Sequence variants of a minibinder against adenine phosphoribosyltransferase

The target is adenine phosphoribosyltransferase from Caldilineae: MIPPHLLTPYPVELAGVRRQLPRVEIAPGVVIAILNILGDVELTEAVAQALVDRLPAEAEALAVPEAKALPLCYAMAVKSGLPYVVLRKACKPYMTGAISAEVVSITTGQPQMLWLDGRDIAKVQGKQVLVVDDVISTGSTLQGARQLLHEAGAQVWGSAAIMTEGDPAAWADVIALGNLPVWIVSSQ

The starting design is a 63-residue minibinder: MDDGFNEFAKKVKKYALLLVAAYYAMEDIYEDNGGELTEKEQKKFDKAFKKISKKFKKAMKEQ

Structure prediction before any mutation:
């Protein structure tokens, strides 16, 4: 049984902005905190500026998997002056010349795909690209994004996220503002 | 009642992270479908969560 204190909100401070993150028992004995920037102008603006301040000088474009990190990546693009492309989860009829890469599914046995509109290839081809996401946890989306961008002819410098999750040492190469715990409750 | 993720055995951490991955995969589909899972999708995720949770519990006992 999860101790009641692990089901109350988890306080964070990100780029000087304080928030209370709801916690969820996602499976018996495993709790995470949920970072959701949707509709949050103050937090999105602050974390976008903080991430832009940490971008390598070599960064020439941003790439973002849809959908939750779209406001973050847009804000970063505005503040940095860099172009950005969106990695779609479906290939729409208007995405002429699209390319794709598989995201490894570890849960359902169905692969997920990321798609890049063929008209966006020129924004990243031959450029140093940084992948942006709101939270990086397992890295499976990041791996798919890297493969897709390499296929487009990009040089993927690295990645940025508001927070990493789990073991921060696993994400030492990610530009991030913090790390979200994964709480495990021992059966005692 | 341990909030130190890295203090757990490697296998325990592995299965905890697989449960996290399953949760985020479910959230992605939920978002794509406008806030609902189909009955088929729900059954698929229920099965995956049950299978991984069983392995997680076993790893916790062996720790």
């Amino acid at each position: 049984m999860i101790p009641p204190h692990l089901l109350t909100p988890y306080p964070v401070e990100l780029a000087g902005v304080r928030r209370q993150l709801p916690r969820v028992e996602i499976a018996p004995g495993v709790v995470i905190a949920i970072l959701n920037i949707l509709g949050d102008v103050e937090l999105t603006e602050a974390v976008a500026q903080a991430l832009v301040d940490r971008l390598p000088a070599e960064a020439e474009a941003l790439a973002v998997p849809e959908a939750k990190a779209l406001p973050l990546c847009y804000a970063m693009a505005v503040k940095s002056g860099l172009p950005y492309v969106v990695l779609r989860k479906a290939c729409k009829p208007y995405m002429t010349g699209a390319i794709s890469a598989e995201v490894v599914s570890i849960t359902t046995g169905q692969p997920q795909m990321l798609w890049l509109d063929g008209r966006d290839i020129a924004k990243v081809q031959g450029k140093q690209v940084l992948v942006v996401d709101d939270v990086i946890s397992t890295g499976s989306t990041l791996q798919g994004a890297r493969q897709l961008l390499h296929e487009a002819g990009a040089q993927v410098w690295g990645s940025a996220a508001i927070m990493t999750e789990g073991d921060p040492a696993a994400w030492a190469d990610v530009i991030a503002l913090g790390n979200l715990p994964v709480w495990i409750v021992s059966s005692q | 009642m341990d909030d130190g993720f890295n203090e757990f055995a490697k296998k325990v951490k592995k299965y905890a992270l697989l449960l996290v991955a399953a949760y985020y995969a479910m959230e992605d589909i939920y978002e794509d479908n406008g806030g609902e899972l189909t009955e088929k999708e729900q059954k698929k995720f229920d099965k995956a969560f049950k299978k991984i949770s069983k392995k997680f519990k076993k790893a916790m006992k062996e720790q």

All structures here are computed, and each outcome reflects a prediction about the interface rather than a measured affinity.

Variant 1. Histidine in place of Met1, tryptophan in place of Asp2, valine in place of Ala22 and serine in place of Ile29 are together predicted to be neutral for the binder. Its new Trp2 rests against target Trp183, and position 22 exchanges target Thr107 for target Ile106. Binder positions 1 and 29 make no lasting contact before or after. The added aromatic contact brings no net gain in this combination, and the starting design remains the current lead.

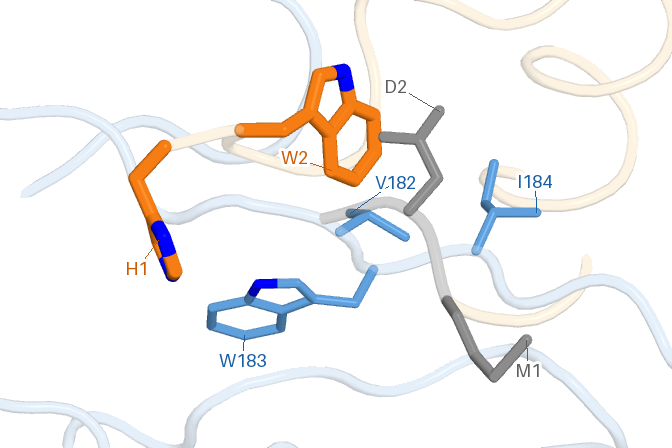
Tryptophan in place of Asp2 and histidine in place of Met1 near target Val182, Trp183 and Ile184, with the old binder overlaid on the new pose (old side chains gray, new ones orange, target residues blue). In every panel, a dashed line is a polar contact in that particular model; only those that persist from model to model count as bonds in the text.

Variant 2. With methionine in place of Phe5, phenylalanine in place of Leu19, tryptophan in place of Tyr23 and glutamate in place of Ala25, computed binding goes down. The binder's Phe19 and Trp23 add contacts with target Val30 and Val24, respectively, and its Glu25 hydrogen-bonds to the target's Ser105 to Thr107 loop. However, binder Met5 loses the hold that Phe5 has on target Gly166, Val182 and Ile184, and binder Phe8 and Met60 also leave target Ile184. Uncovering this nonpolar patch may outweigh the gains. The edits are dropped.

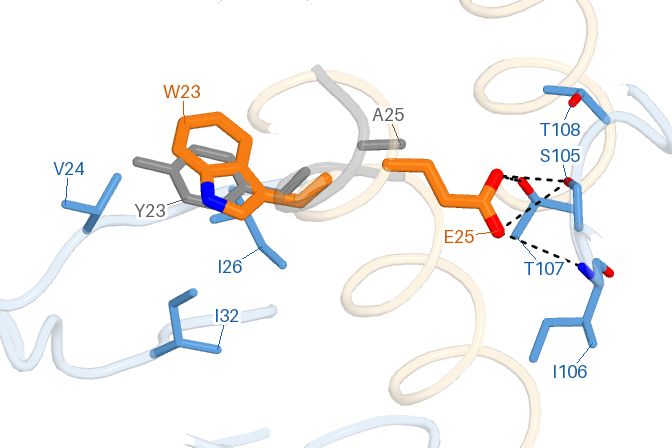
Tryptophan in place of Tyr23 and glutamate in place of Ala25, with target Val24, Ile26, Ile32 and Ser105 to Thr108.

Variant 3. Tyrosine in place of Phe5, lysine in place of Phe8, phenylalanine in place of Leu17 and lysine in place of Leu19 are predicted to be severely damaging. The variant cannot be placed reliably on the target, so its contacts are unknown. In the current lead, which stands, Phe8 and Leu19 lie against target Ile184 and Ala27, nonpolar partners that plausibly suit lysine poorly.

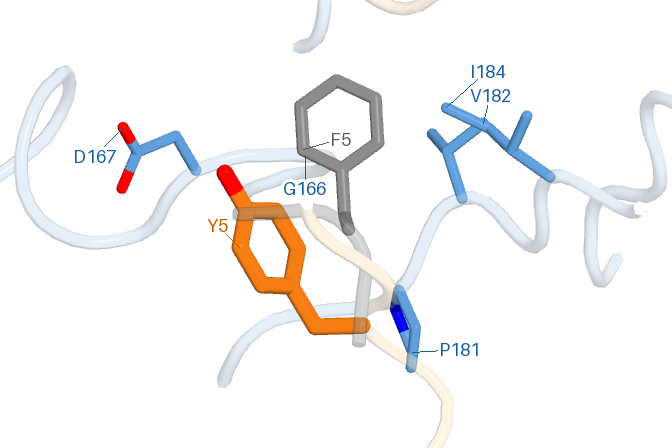
Tyrosine in place of Phe5, with target Gly166, Asp167, Val182 and Ile184.

Variant 4. Histidine in place of Asn6, arginine in place of Leu19, leucine in place of Ala22 and methionine in place of Phe56 send computed binding sharply down. No trustworthy bound arrangement emerges. The original residues hydrogen-bond to target Asp167 and touch target Ala27, Thr107, Val30 and Ile184, so several sites are disturbed at once. No single edit can be blamed, and none is kept.

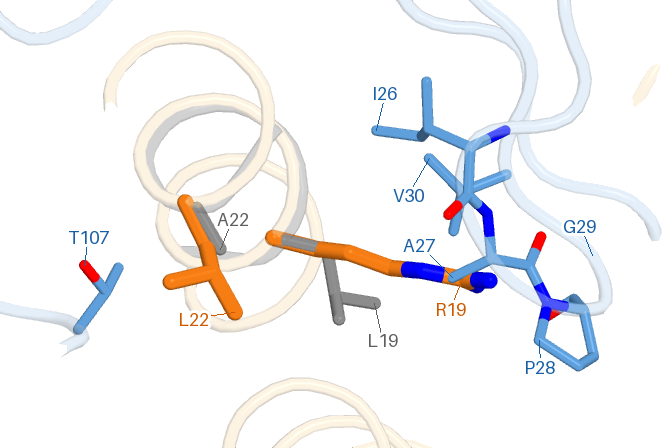
Arginine in place of Leu19 and leucine in place of Ala22, overlaid on the earlier design's pose, with target Ile26 to Val30 and Thr107.

Variant 5. Alanine in place of Ile29 is predicted to be beneficial. Neither side chain makes a stable contact with the target, and binder Asn6 even loses its hydrogen bond to target Asp167, so the contacts do not explain the gain. Alanine's high helix propensity might help the binder's first helix, where this position sits. The variant becomes the current lead.

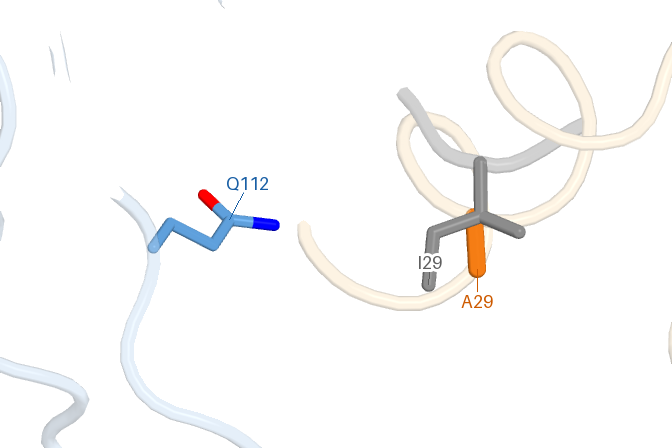
Alanine in place of Ile29, with target Gln112.

Variant 6. Glutamine in place of Val20 is predicted to be strongly deleterious. The valine, in the binder's first helix, nestles against target Ile26 and Val182. Glutamine keeps the latter but leaves the former for target Ile32 and Glu165, while binder Ala21 loses target Ile106. A longer side chain apparently fits this site badly, and burying an amide may add to the cost. Valine stays.

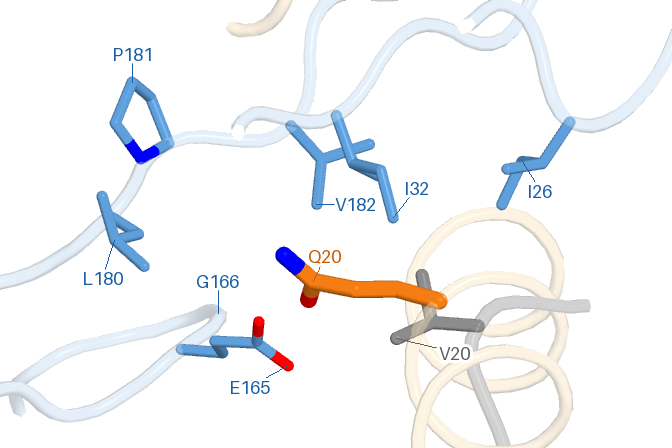
Glutamine in place of Val20, with target Ile26, Ile32, Glu165 and Val182.

Variant 7. With alanine in place of Leu19, lysine in place of Ala22, asparagine in place of Tyr24 and glutamate in place of Asp28, computed binding goes down steeply. Binder Asn24 hydrogen-bonds to target Ser137 but lacks the tyrosine's contacts with target Ile32 and Glu165. Position 22 loses target Thr107, position 19 moves from target Ala27 to Ile26 and Val30, and position 28 keeps its salt bridge to target Lys89. The whole binder shifts and its Phe5 comes off the target, which probably contributes to the loss. The current lead is unchanged.

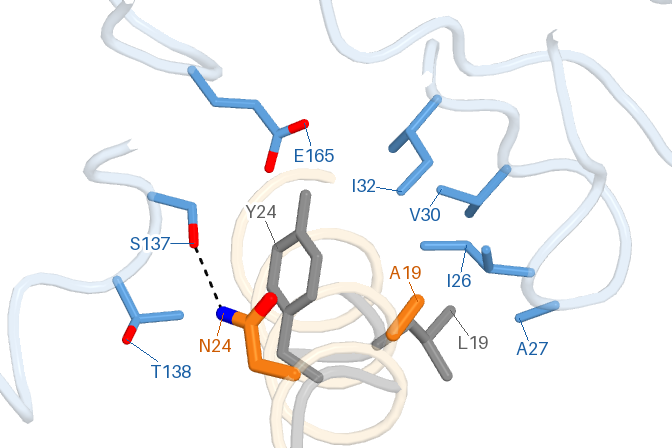
Asparagine in place of Tyr24 and alanine in place of Leu19, with target Ile26, Ala27, Val30, Ile32, Ser137 and Glu165.

Variant 8. Asparagine in place of Lys11, methionine in place of Leu17, glutamate in place of Ala25 and aspartate in place of Glu31 are predicted to be advantageous. Three glancing contacts on the binder's first helix become firm. Its Met17 lies against target Ser137, Thr138 and Gly166, and its Asp31 forms a salt bridge with target Lys68. Its Glu25 hydrogen-bonds to target Ser105 and Thr107 and to the backbone of target Ile106 and Thr107, a loop whose hydroxyl and amide groups suit a carboxylate. Position 11 stays off the interface. The credit cannot be divided among the edits, and all four join Ala29 in the current lead.

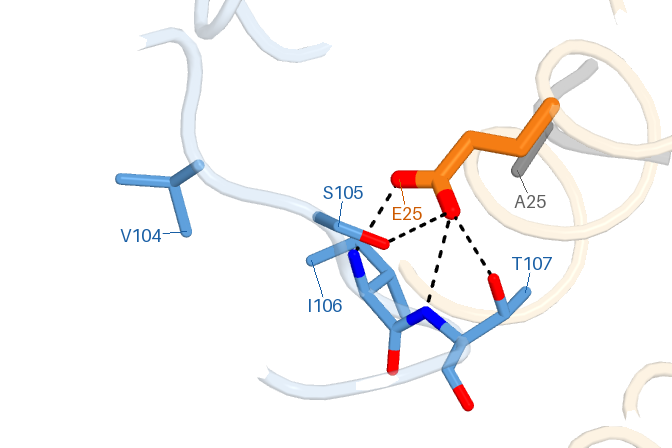
Glutamate in place of Ala25, with target Val104, Ser105, Ile106 and Thr107.

Variant 9. Leucine in place of Met60 is predicted to be tolerated. This residue, late in the binder's second helix, keeps target Ser186 and loses target Ile184. That contact may be dispensable because other binder residues cover the same isoleucine. The edit is not carried forward.

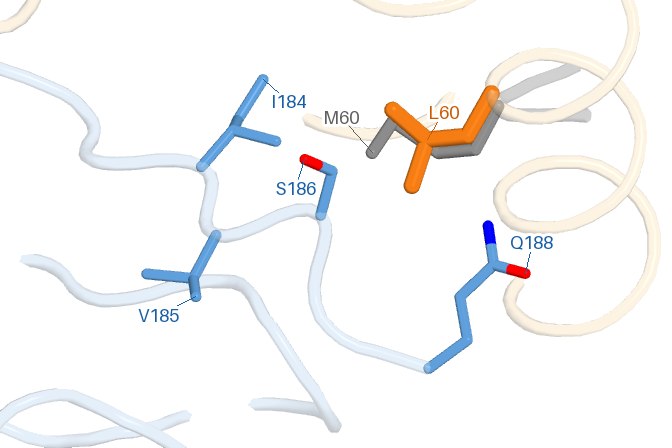
Leucine in place of Met60, with target Ile184, Val185, Ser186 and Gln188.

Variant 10. Leucine in place of Met1, alanine in place of Asp3, glutamate in place of Tyr23 and tryptophan in place of Phe49 are predicted to be deleterious. In the current lead, Met1 touches target Tyr10 and Pro11, and binder Asp3 engages target Pro181 to Trp183; both replacements let go. Binder Glu23 keeps target Ile26 but loses Ile32, bringing a charge to a hydrophobic surface. Binder Trp49 gains target Ile26 and Ala27, seemingly too little to compensate, and the set is discarded.

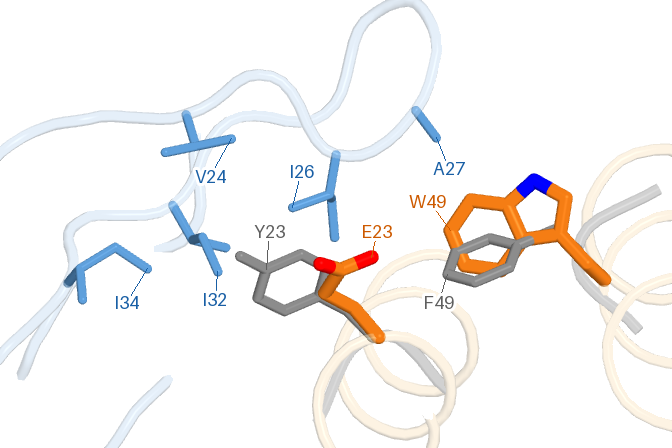
Glutamate in place of Tyr23 and tryptophan in place of Phe49, with target Val24, Ile26, Ala27, Ile32 and Ile34.

Variant 11. With glutamate in place of Asp3, lysine in place of Asn6, tyrosine in place of Leu19 and serine in place of Glu36, computed binding goes down. Binder positions 3 and 6 lose their hydrogen bonds to the target's Val182 backbone and Asp167. Binder Tyr19 adds target Val30, and position 36 stays out of contact. The unedited binder Glu25 also loses its bonds to the backbone of target Ile106 and Thr107, which may be part of the cost. None of the edits is retained.

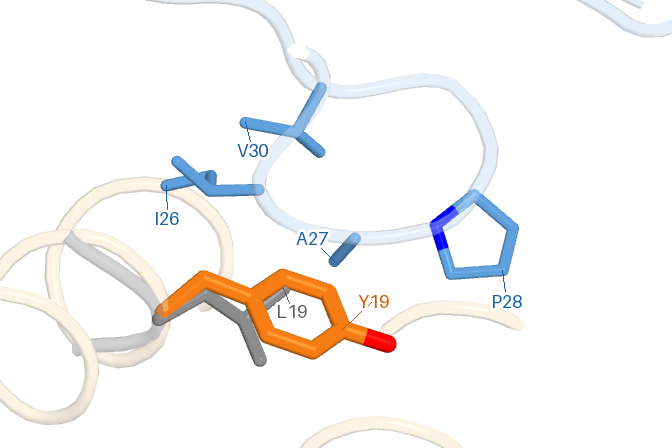
Tyrosine in place of Leu19, with target Ile26, Ala27, Pro28 and Val30.

Variant 12. Lysine in place of Asn6, leucine in place of Ala22, arginine in place of Lys57 and alanine in place of Lys61 are predicted to be neutral. Binder Lys6 gives up the hydrogen bond to target Asp167, while binder Leu22 settles against target Thr107, whose backbone bond to binder Glu25 is lost. Position 57 only grazes target Pro28, and position 61 makes no contact. Small gains and losses may cancel, and the current lead stands.

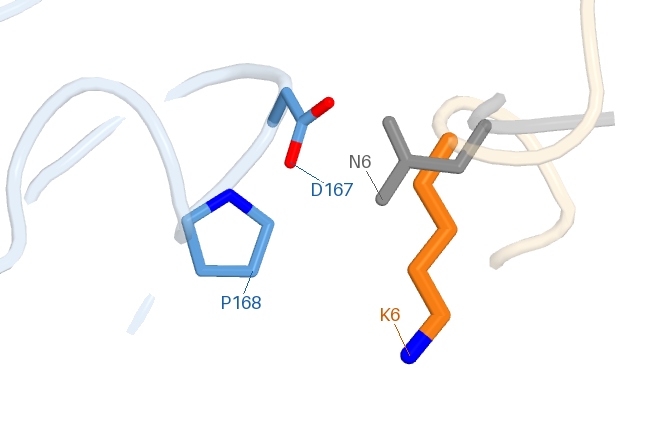
Lysine in place of Asn6, with target Asp167 and Pro168.

Variant 13. Lysine in place of Tyr24 leaves computed binding about level. The tyrosine lies against target Ile32, Ser137 and Glu165 and hydrogen-bonds to the last. Lysine instead forms a salt bridge with that glutamate, and binder Glu27 gains one with target Lys68. Charge pairing seems to make up for the missing ring, but the edit is not adopted.

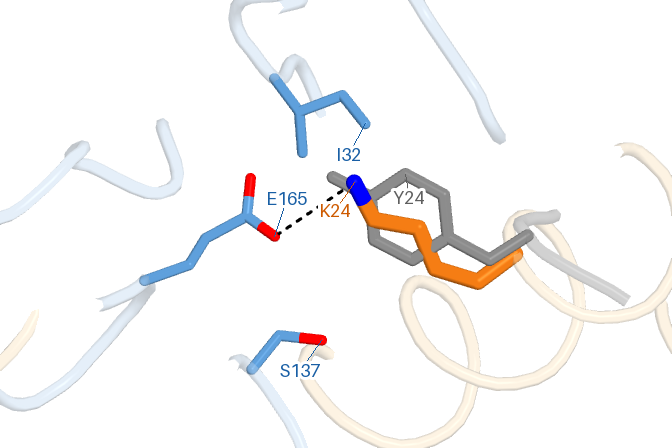
Lysine in place of Tyr24, with target Ile32, Ser137 and Glu165.

Variant 14. Phenylalanine in place of Val20 is predicted to be highly damaging. The ring lies against target Ile32, Ser137 and Glu165, abandoning the valine's partners, target Ile26 and Val182. Since polar glutamine and nonpolar phenylalanine both fare so poorly, size and shape probably matter here, and hydrophobicity alone is not enough. The current lead keeps valine.

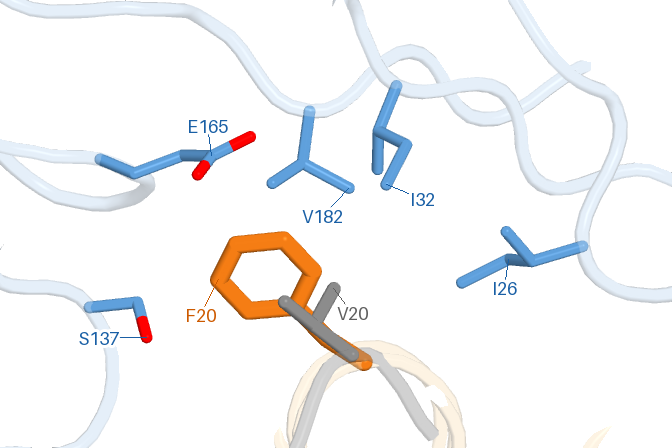
Phenylalanine in place of Val20, with target Ile26, Ile32, Ser137, Glu165 and Val182.

Variant 15. Glutamate in place of Asp3 is predicted to be tolerated. The aspartate touches target Pro181 and Trp183 and hydrogen-bonds to the backbone of target Val182, whereas glutamate makes no lasting contact. These contacts of the binder's N-terminal loop therefore seem to contribute little, and this edit alone is unlikely to explain variant 11. Aspartate remains.

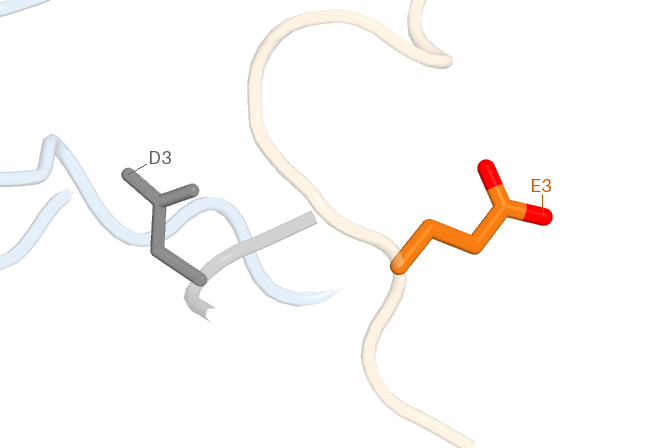
Glutamate in place of Asp3, with the old binder overlaid on the new pose and no target residue near enough to draw.

Variant 16. Arginine in place of Lys51 is predicted to be neutral. From the binder's second helix, arginine hydrogen-bonds to the backbone of target Thr107, where lysine has no steady partner. The bond may only repay the cost of ordering a flexible side chain, and the edit is not kept.

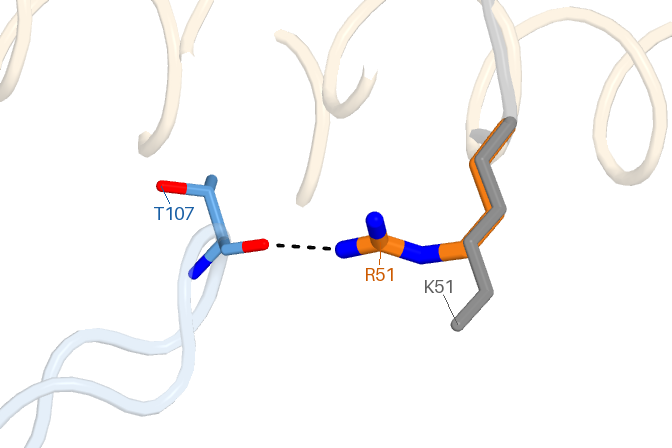
Arginine in place of Lys51, with target Thr107.

The best design overall is variant 8, which differs from the start by carrying Asn11, Met17, Glu25, Ala29 and Asp31. Its interface is modelled with confidence, and it is predicted to bind better than the starting design.

Its sequence is: MDDGFNEFAKNVKKYAMLLVAAYYEMEDAYDDNGGELTEKEQKKFDKAFKKISKKFKKAMKEQ

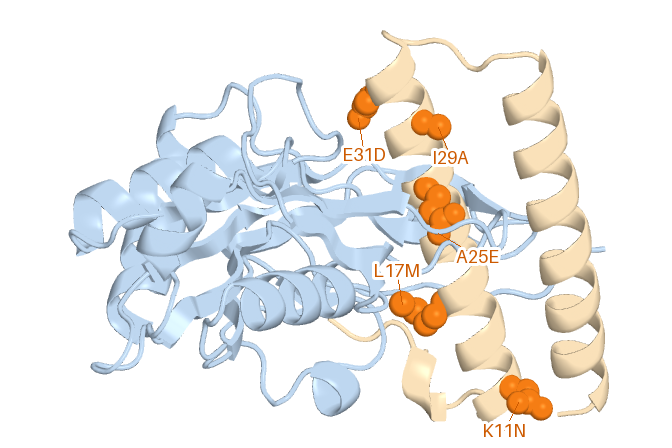
The final complex, with the target pale blue, the binder pale orange and side chains that differ from the start as orange spheres.

The predictions favor a binder that covers the target's nonpolar strand residues, especially Ile26, Ile32, Val182 and Ile184. The clearest preference is for compact valine at binder position 20, where both larger replacements are strongly deleterious alone. Around it, the binder's aromatic Phe5, Phe8, Tyr23 and Phe56 and aliphatic Leu19 appear worth keeping. Every variant that alters one of them lowers computed binding, although always alongside other edits.

At the polar margins, the predictions favor binder Glu25 facing target Ser105 to Thr107, binder Asp31 facing target Lys68 and binder Met17 against target Ser137 and Thr138, taken as a set. Binder position 24 accepts tyrosine or lysine, both able to reach target Glu165, and alanine is preferred to isoleucine at position 29 despite making no steady contact. The predictions argue against bulk at position 20 and, less certainly, against charges on the hydrophobic face or changes that dislodge binder Phe5. Gaining or losing a peripheral contact at binder positions 3, 51 or 60 makes little predicted difference.